The target was a PKD domain-containing protein from Fibrella, and the sequence used may represent a single domain of it. The site addressed by the binder, a nanobody (VHH), combined several strands with their neighbouring loops.

Target sequence: MKTLLLSCILTALLGCESFTLERRSFANCIPPSATIGATITRLQADLFLQNPSADIRSVSWDFGDSRALPQTGVRTAYSYDKAGTYLIKATLTNSCSQTALATRSITVNN

Starting nanobody: QVQLVESGGGSVQAGGSLRLSCAASGSTFSINVMGWYRQAPGKQRELVAAIFIDGFTLYADFVKGRFTISRDNAKNTVYLQMNSLKPEDTAVYYCKASEDDFYLSDTGDSYWGQGTQVTVSS

Predicted starting complex, target first:
Amino acid sequence: MKTLLLSCILTALLGCESFTLERRSFANCIPPSATIGATITRLQADLFLQNPSADIRSVSWDFGDSRALPQTGVRTAYSYDKAGTYLIKATLTNSCSQTALATRSITVNN
Amino acid sequence: QVQLVESGGGSVQAGGSLRLSCAASGSTFSINVMGWYRQAPGKQRELVAAIFIDGFTLYADFVKGRFTISRDNAKNTVYLQMNSLKPEDTAVYYCKASEDDFYLSDTGDSYWGQGTQVTVSS
């Protein structure tokens, strides 16, 4: 069959798998990165990205509180039930589906 | 319906400056964030800067203070002042407007301009 023969010739000459070579070589994906900014007002935390890498497609926030649902976006806010120190996690995803985790401990007060 | 018209692109030598403009027209009342993205040949489109209706700004890390985003809400226009330009800033620059905080995504319900070429020569 022509498709099979063409595939075999391409494989023999190029050592196969141009598929794997082309994706990695020209995509030039840089892992996502950012730091977490926070403004604390009593029990409320206003959270935002600082100095994000250029290729961030989405951000998912974990407030370190088991009763909270994840939130998305470059900015978010959360009001805690109790004073304390919480570990904020922002999961960053780039256009290559690579992920990275930014974290920050915050303290909220009554 | 929102339409975005970009202007201000062109060619400049390294170290030079350019100012991009993007005017929004149509049903603009629901736009909460406007910004600039760029795409060089063979690379993916990337965020440059964004400005929210409340004045919050976000710059990608490569900007390093060289660019300044601003907006004129009365004219529904966003500006990108680009100083200290480098050859690696060569790209097509796209204006984007969005109603929600998904402005980092290049998918979904966002409005895009046609793009304006910026070329920085050594």

Residues are numbered sequentially along each chain rather than by an antibody scheme. All structures and binding effects described here came from computational prediction, and none was measured.

On the target, F48, L49, R57 and R75 lay in strands, and P52, A54, I56, G73 and V74 in loops. In the starting model, the nanobody's CDR2 placed F52, D54 and F56 around target R75, and L58 against target P52 and V74. From CDR3, L104 rested on target I56 and V74, and D106 formed a salt bridge with target R57. Framework residues met the target loop from P52 to A54. Each mutant was built on and compared with the parent sequence, meaning the best design at that point.

## Mutant 1: F52D and F56K

The CDR2 mutations F52D and F56K were predicted to weaken binding, and the starting nanobody remained the parent sequence. Both phenylalanines had lain against target R75, and F56 also against target F48. An aromatic ring offers a broad face to arginine, whereas lysine brings a like charge. That may have contributed, although the mutant could not be placed reliably enough to show new contacts.

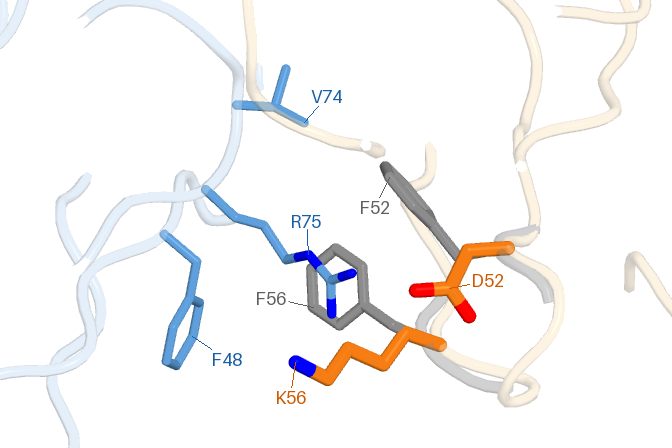
F52D and F56K overlaid on the parent pose near target F48, V74 and R75, with old side chains gray, new ones orange and target residues blue. Only one of the repeated predictions is pictured each time, with dashes for its possible hydrogen bonds; the text follows the consensus of the predictions, so the two can differ.

## Mutant 2: F56S and D101G

With F56S in CDR2 and D101G in CDR3, predicted affinity was lower, and the pair was discarded. Serine is too small to replace a ring spanning target F48 and R75. Binder D101 had only grazed target T72 to R75, though glycine may have loosened its loop. No dependable binding mode emerged, so both explanations remained inferences.

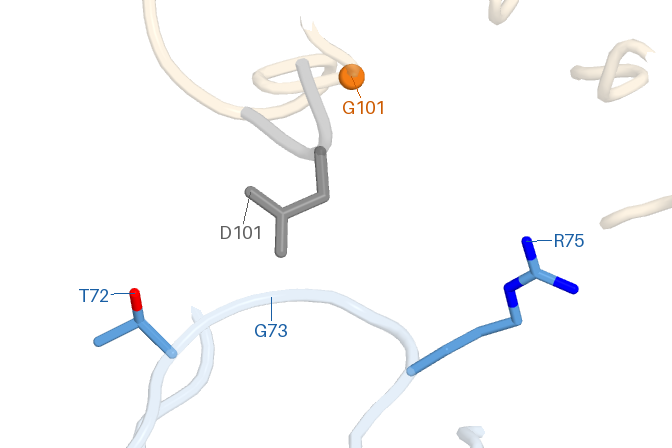
D101G overlaid on the parent pose, beside target T72, G73 and R75.

## Mutant 3: F102D and Y103W

The CDR3 mutant carrying F102D and Y103W was predicted to bind much more tightly and became the parent sequence. F102 had made no consistent contact, while D102 lightly approached target T72 and G73. W103, like the tyrosine before it, only brushed target V74. Elsewhere, binder L58 gained contact with target L49, and binder R45 came near the like charge of target R57.

These modest changes did not explain so large a gain. Aspartate may have suited a partly exposed position near target R75 better than phenylalanine did, but its effect was not separated from that of Y103W.

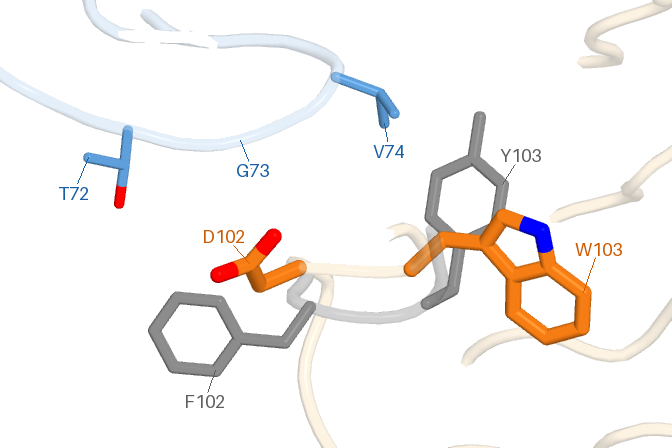
F102D and Y103W near target T72, G73 and V74, with the previous binder overlaid on the new pose.

## Mutant 4: F52Y and G108E

Combining F52Y in CDR2 with G108E in CDR3 increased predicted affinity, and both were carried forward. F52 had contacted target V74 and R75 in the parent sequence, whereas Y52 lay against R75 alone. Neither glycine nor glutamate at binder position 108 engaged the target consistently. Tyrosine preserved the aromatic face while adding a polar hydroxyl, and glutamate added negative charge to a binder facing two arginines. Either could have helped, and the contacts did not settle which.

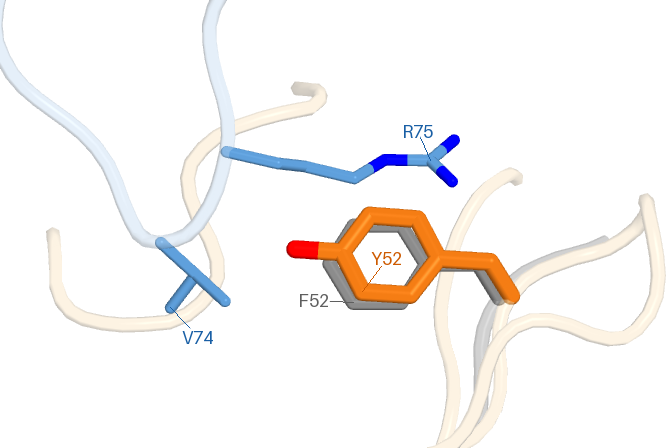
F52Y beside target V74 and R75.

## Mutant 5: Y52F and F56K

The reversion Y52F, paired with F56K in CDR2, ranked far worse and was not retained. The parent sequence had set Y52 against target R75, and F56 against target F48 and R75, but the mutant's placement was uncertain. Position 52 stayed aromatic here, unlike in mutant 1, which made the lysine common to both a plausible liability. Loss of the tyrosine hydroxyl could also have contributed.

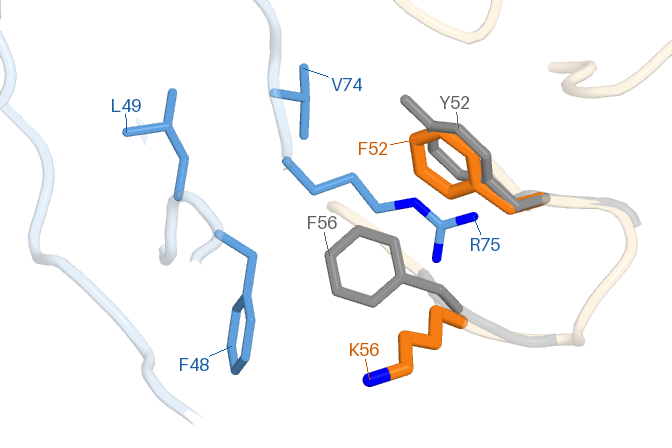
Y52F and F56K overlaid on the parent pose, with target F48, L49, V74 and R75.

## Mutant 6: L58N and D102G

L58N in CDR2 and D102G in CDR3 were predicted to weaken binding greatly, so mutant 4 remained the parent sequence. Binder L58 had occupied a nonpolar patch formed by target L49, P52 and V74. N58 instead touched target F48 and hydrogen-bonded to target Q50 and the L49 backbone, while G102 lost the contact that D102 had made with target G73.

The nanobody shifted, gaining hydrogen bonds from its Y59 and D61 to target Q50 and N51, respectively. However, its framework residues R45, E46 and L47 lost their contacts with target R57 or A54. The new polar bonds apparently did not compensate for the lost packing and framework support.

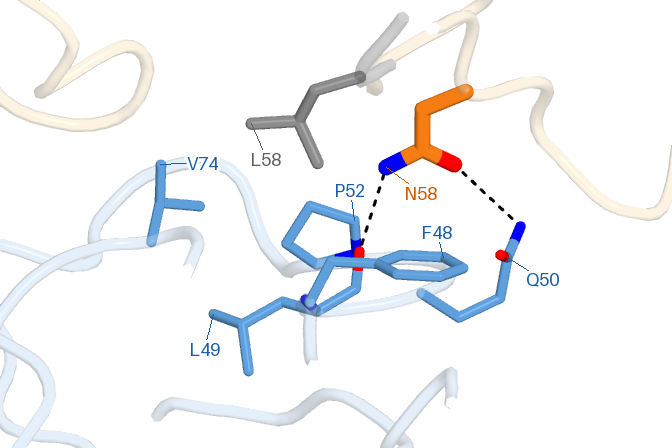
L58N among target F48, L49, Q50, P52 and V74.

## Mutant 7: D101N and L104F

The CDR3 mutations D101N and L104F left predicted affinity essentially unchanged, and the parent sequence was kept. Binder D101 had by now formed a salt bridge with target R75, which N101 exchanged for a hydrogen bond to that residue's backbone. F104 retained the leucine's contacts with target I56, R57, S58 and V74 and also reached L49 and V59. Broader packing may have offset the lost charge pair, or each mutation may have mattered little.

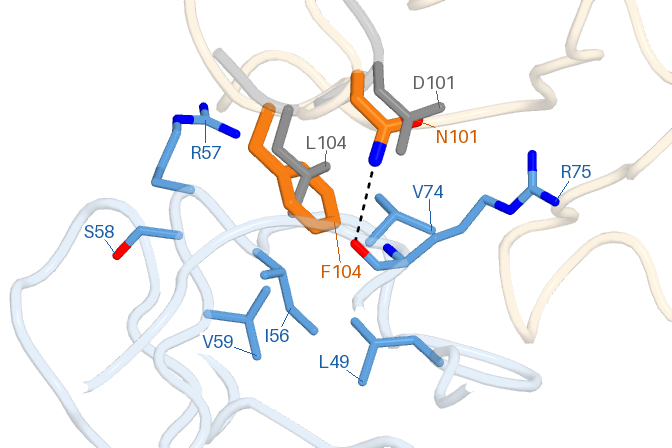
D101N and L104F with target L49, I56, R57, S58, V59, V74 and R75.

## Mutant 8: D54L and D101E

Predicted affinity decreased sharply with D54L in CDR2 and D101E in CDR3, and neither was adopted. Both aspartates had formed salt bridges with target R75. Leucine cannot pair with a charge, and glutamate carries its carboxylate one carbon farther out. The pair probably disturbed the acidic arrangement around the arginine, although the modelled complex was too uncertain to confirm this.

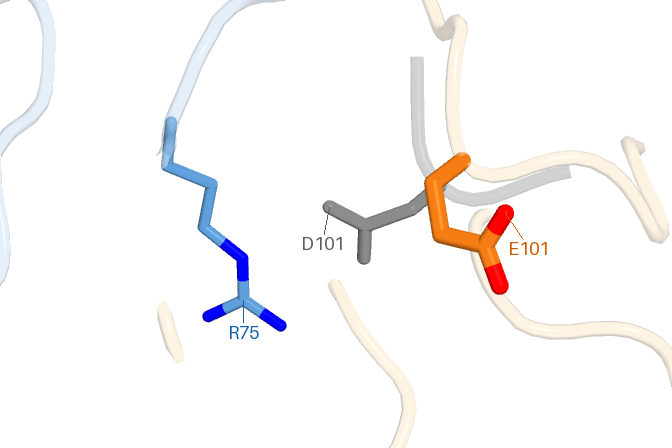
D101E overlaid on the parent pose, next to target R75.

## Mutant 9: W103F and T107S

W103F and T107S, both in CDR3, were predicted to strengthen binding, and this mutant became the parent sequence. F103 skimmed target V74 as tryptophan had, and position 107 lacked a persistent contact before and after. The differences appeared in nearby binder residues: D101 now packed against target R75 in addition to its salt bridge, and D102 hydrogen-bonded to the backbone of target V74. One or both smaller side chains may have let the loop settle more closely.

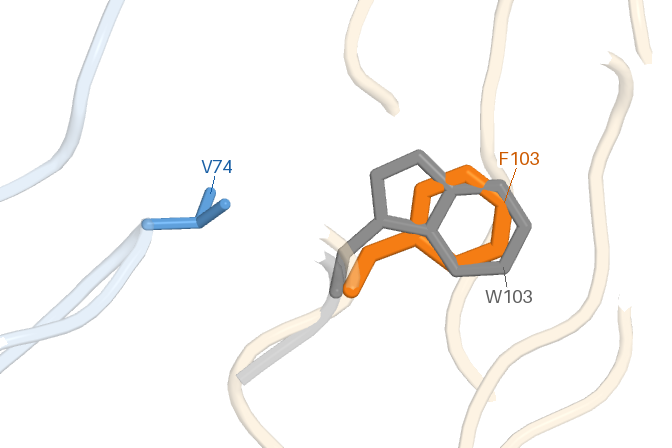
W103F beside target V74.

## Mutant 10: D102F and L104I

With D102F and L104I in CDR3, the nanobody was predicted to bind much more weakly, and the pair was dropped. F102 lay against target T72 and G73 but lacked the aspartate's hydrogen bond to the target V74 backbone. I104 kept target I56 and V74 while losing R57 and S58, perhaps because isoleucine branches closer to the main chain. Binder D101 also lost its packing and salt bridge with target R75, suggesting that the disturbance spread along the loop.

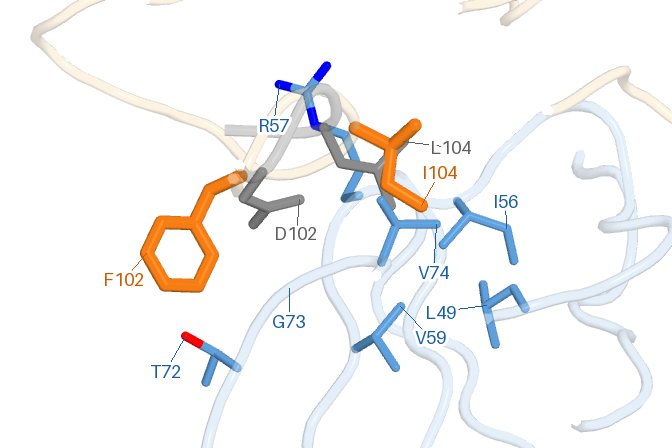
D102F and L104I with target L49, I56, R57, V59, T72, G73 and V74.

## Mutant 11: Y52N and D101G

The combination of Y52N in CDR2 and D101G in CDR3 ranked far worse, leaving mutant 9 as the parent sequence. Y52 and D101 had both rested against target R75, with D101 also pairing with its charge. Asparagine lacks the ring and glycine the carboxylate, so the arginine presumably lost partners from both loops at once. The prediction gave no trustworthy orientation for this mutant.

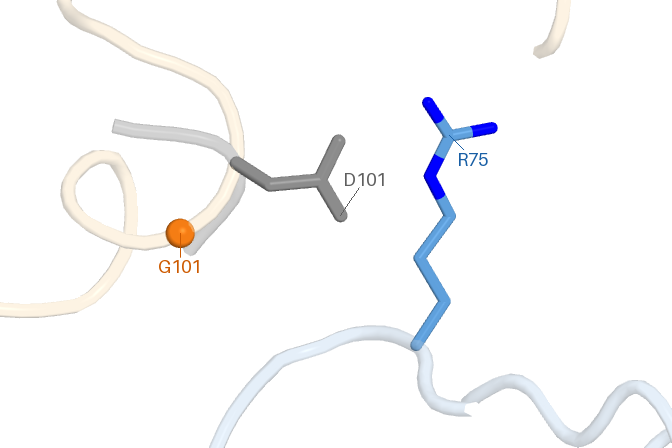
D101G overlaid on the parent pose, facing target R75.

## Mutant 12: Y52F and F103W

Restoring two earlier residues, through Y52F in CDR2 and F103W in CDR3, gave much lower predicted affinity, and the parent sequence stood. F52 kept the tyrosine's contact with target R75 and added V74, while W103 lost the faint contact of F103 with target V74. Binder D61 gained target S53, but binder D101 lost its packing and salt bridge with target R75, and D102 its packing on target G73. Even exchanges among aromatic residues thus appeared able to unseat the CDR3 aspartates.

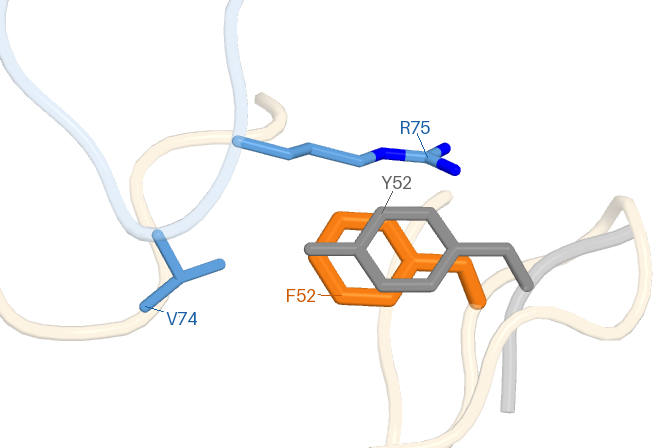
Y52F next to target V74 and R75.

## Mutant 13: D54Y and F56A

The CDR2 pair D54Y and F56A was predicted to weaken binding markedly and was set aside. Tyrosine removed the charge through which D54 had paired with target R75, and alanine removed the ring that had covered target F48 and R75. The new aromatic residue at position 54 apparently could not make up for these losses, although no reliable complex was available to inspect.

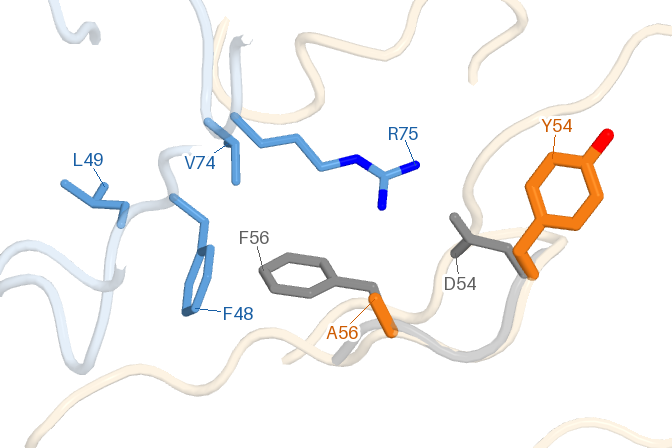
D54Y and F56A overlaid on the parent pose, near target F48, L49, V74 and R75.

## Mutant 14: F56I and D101E

F56I in CDR2 together with D101E in CDR3 ranked far worse, and neither was kept. Hydrophobicity and charge were conserved, yet the binding mode became uncertain. Branched isoleucine may have fitted target F48 and R75 less well than the flat ring, and glutamate may have been too long to reproduce the aspartate's packing and salt bridge with R75. Their separate costs were unknown.

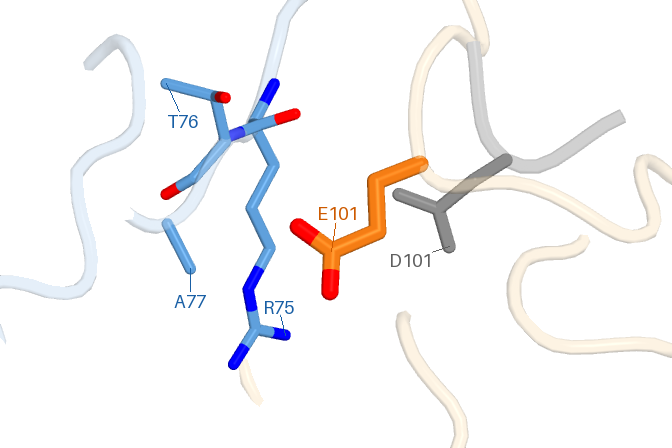
D101E with target R75, T76 and A77.

## Mutant 15: Y52D and L104N

After Y52D in CDR2 and L104N in CDR3, predicted affinity decreased steeply, and the parent sequence was unchanged. Aspartate replaced the ring lying on target R75, and polar asparagine replaced the leucine covering target I56, R57, S58 and V74. New contacts could not be assigned with confidence. As in mutant 1, an extra acid near the arginine seemed insufficient to offset the loss of packing side chains.

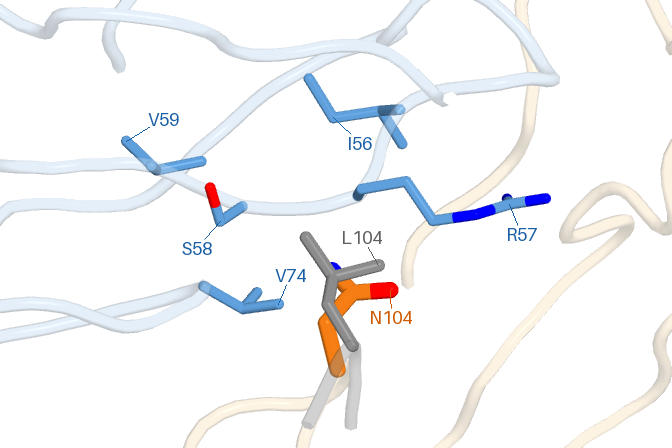
L104N overlaid on the parent pose, among target I56, R57, S58, V59 and V74.

## Mutant 16: D54F and L58F

The CDR2 mutant bearing D54F and L58F was predicted to bind far more weakly and was rejected. Phenylalanine at position 54 could not form the salt bridge with target R75, and at position 58 it may have crowded the patch of target L49, P52 and V74 that leucine had filled. Without a well-defined complex, that crowding remained conjecture.

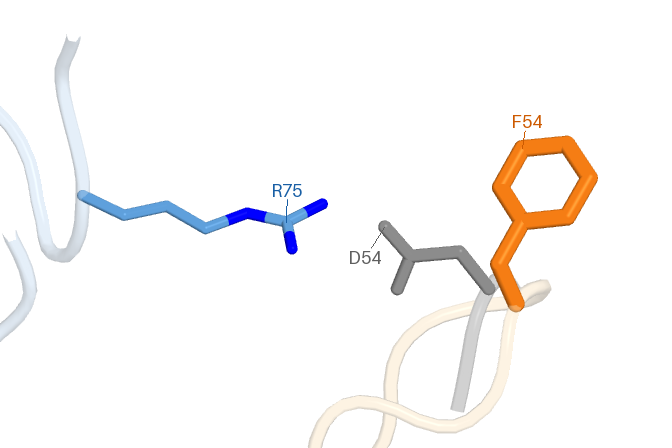
D54F overlaid on the parent pose, beside target R75.

## The resulting design

Mutant 9 was the best design overall and ranked far better than the starting nanobody, from which it differed by F52Y, F102D, Y103F, T107S and G108E.

Final sequence: QVQLVESGGGSVQAGGSLRLSCAASGSTFSINVMGWYRQAPGKQRELVAAIYIDGFTLYADFVKGRFTISRDNAKNTVYLQMNSLKPEDTAVYYCKASEDDDFLSDSEDSYWGQGTQVTVSS

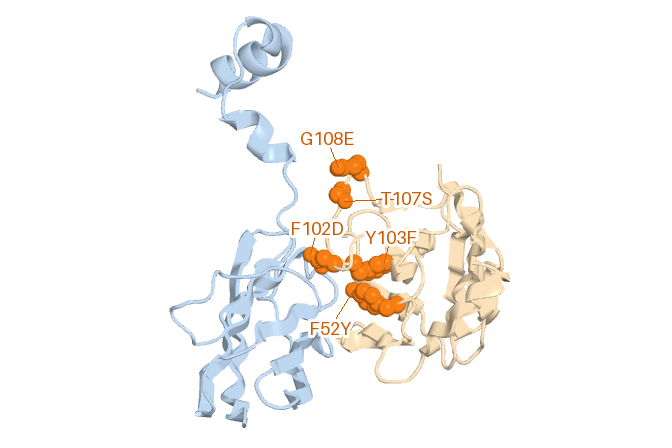
The final complex, with the target pale blue, the binder pale orange and side chains that differ from the start shown as orange spheres.

The predictions favored a binder that surrounded target R75 with aromatic rings, at Y52 and F56, and short acidic side chains, at D54 and D101. Binder D102 extended this arrangement to target G73 and the V74 backbone. Nonpolar residues covered the adjacent surface, with L58 on target L49, P52 and V74, and L104 on target I56 to S58 and V74. Phenylalanine was tolerated at position 104 alongside D101N. The framework completed the confidently predicted interface, with R45 hydrogen-bonded to target R57, and E46, L47 and A60 to F62 along the target loop from N51 to A54.

Because mutations came in pairs, these preferences for individual positions remained inferences. The predictions disfavored every combination that replaced binder D54, F56 or L58, removed the ring at position 52, or put glycine or glutamate at position 101. They also favored keeping F103 and S107 together, residues that made little or no contact themselves but may have helped hold the CDR3 aspartates against the target.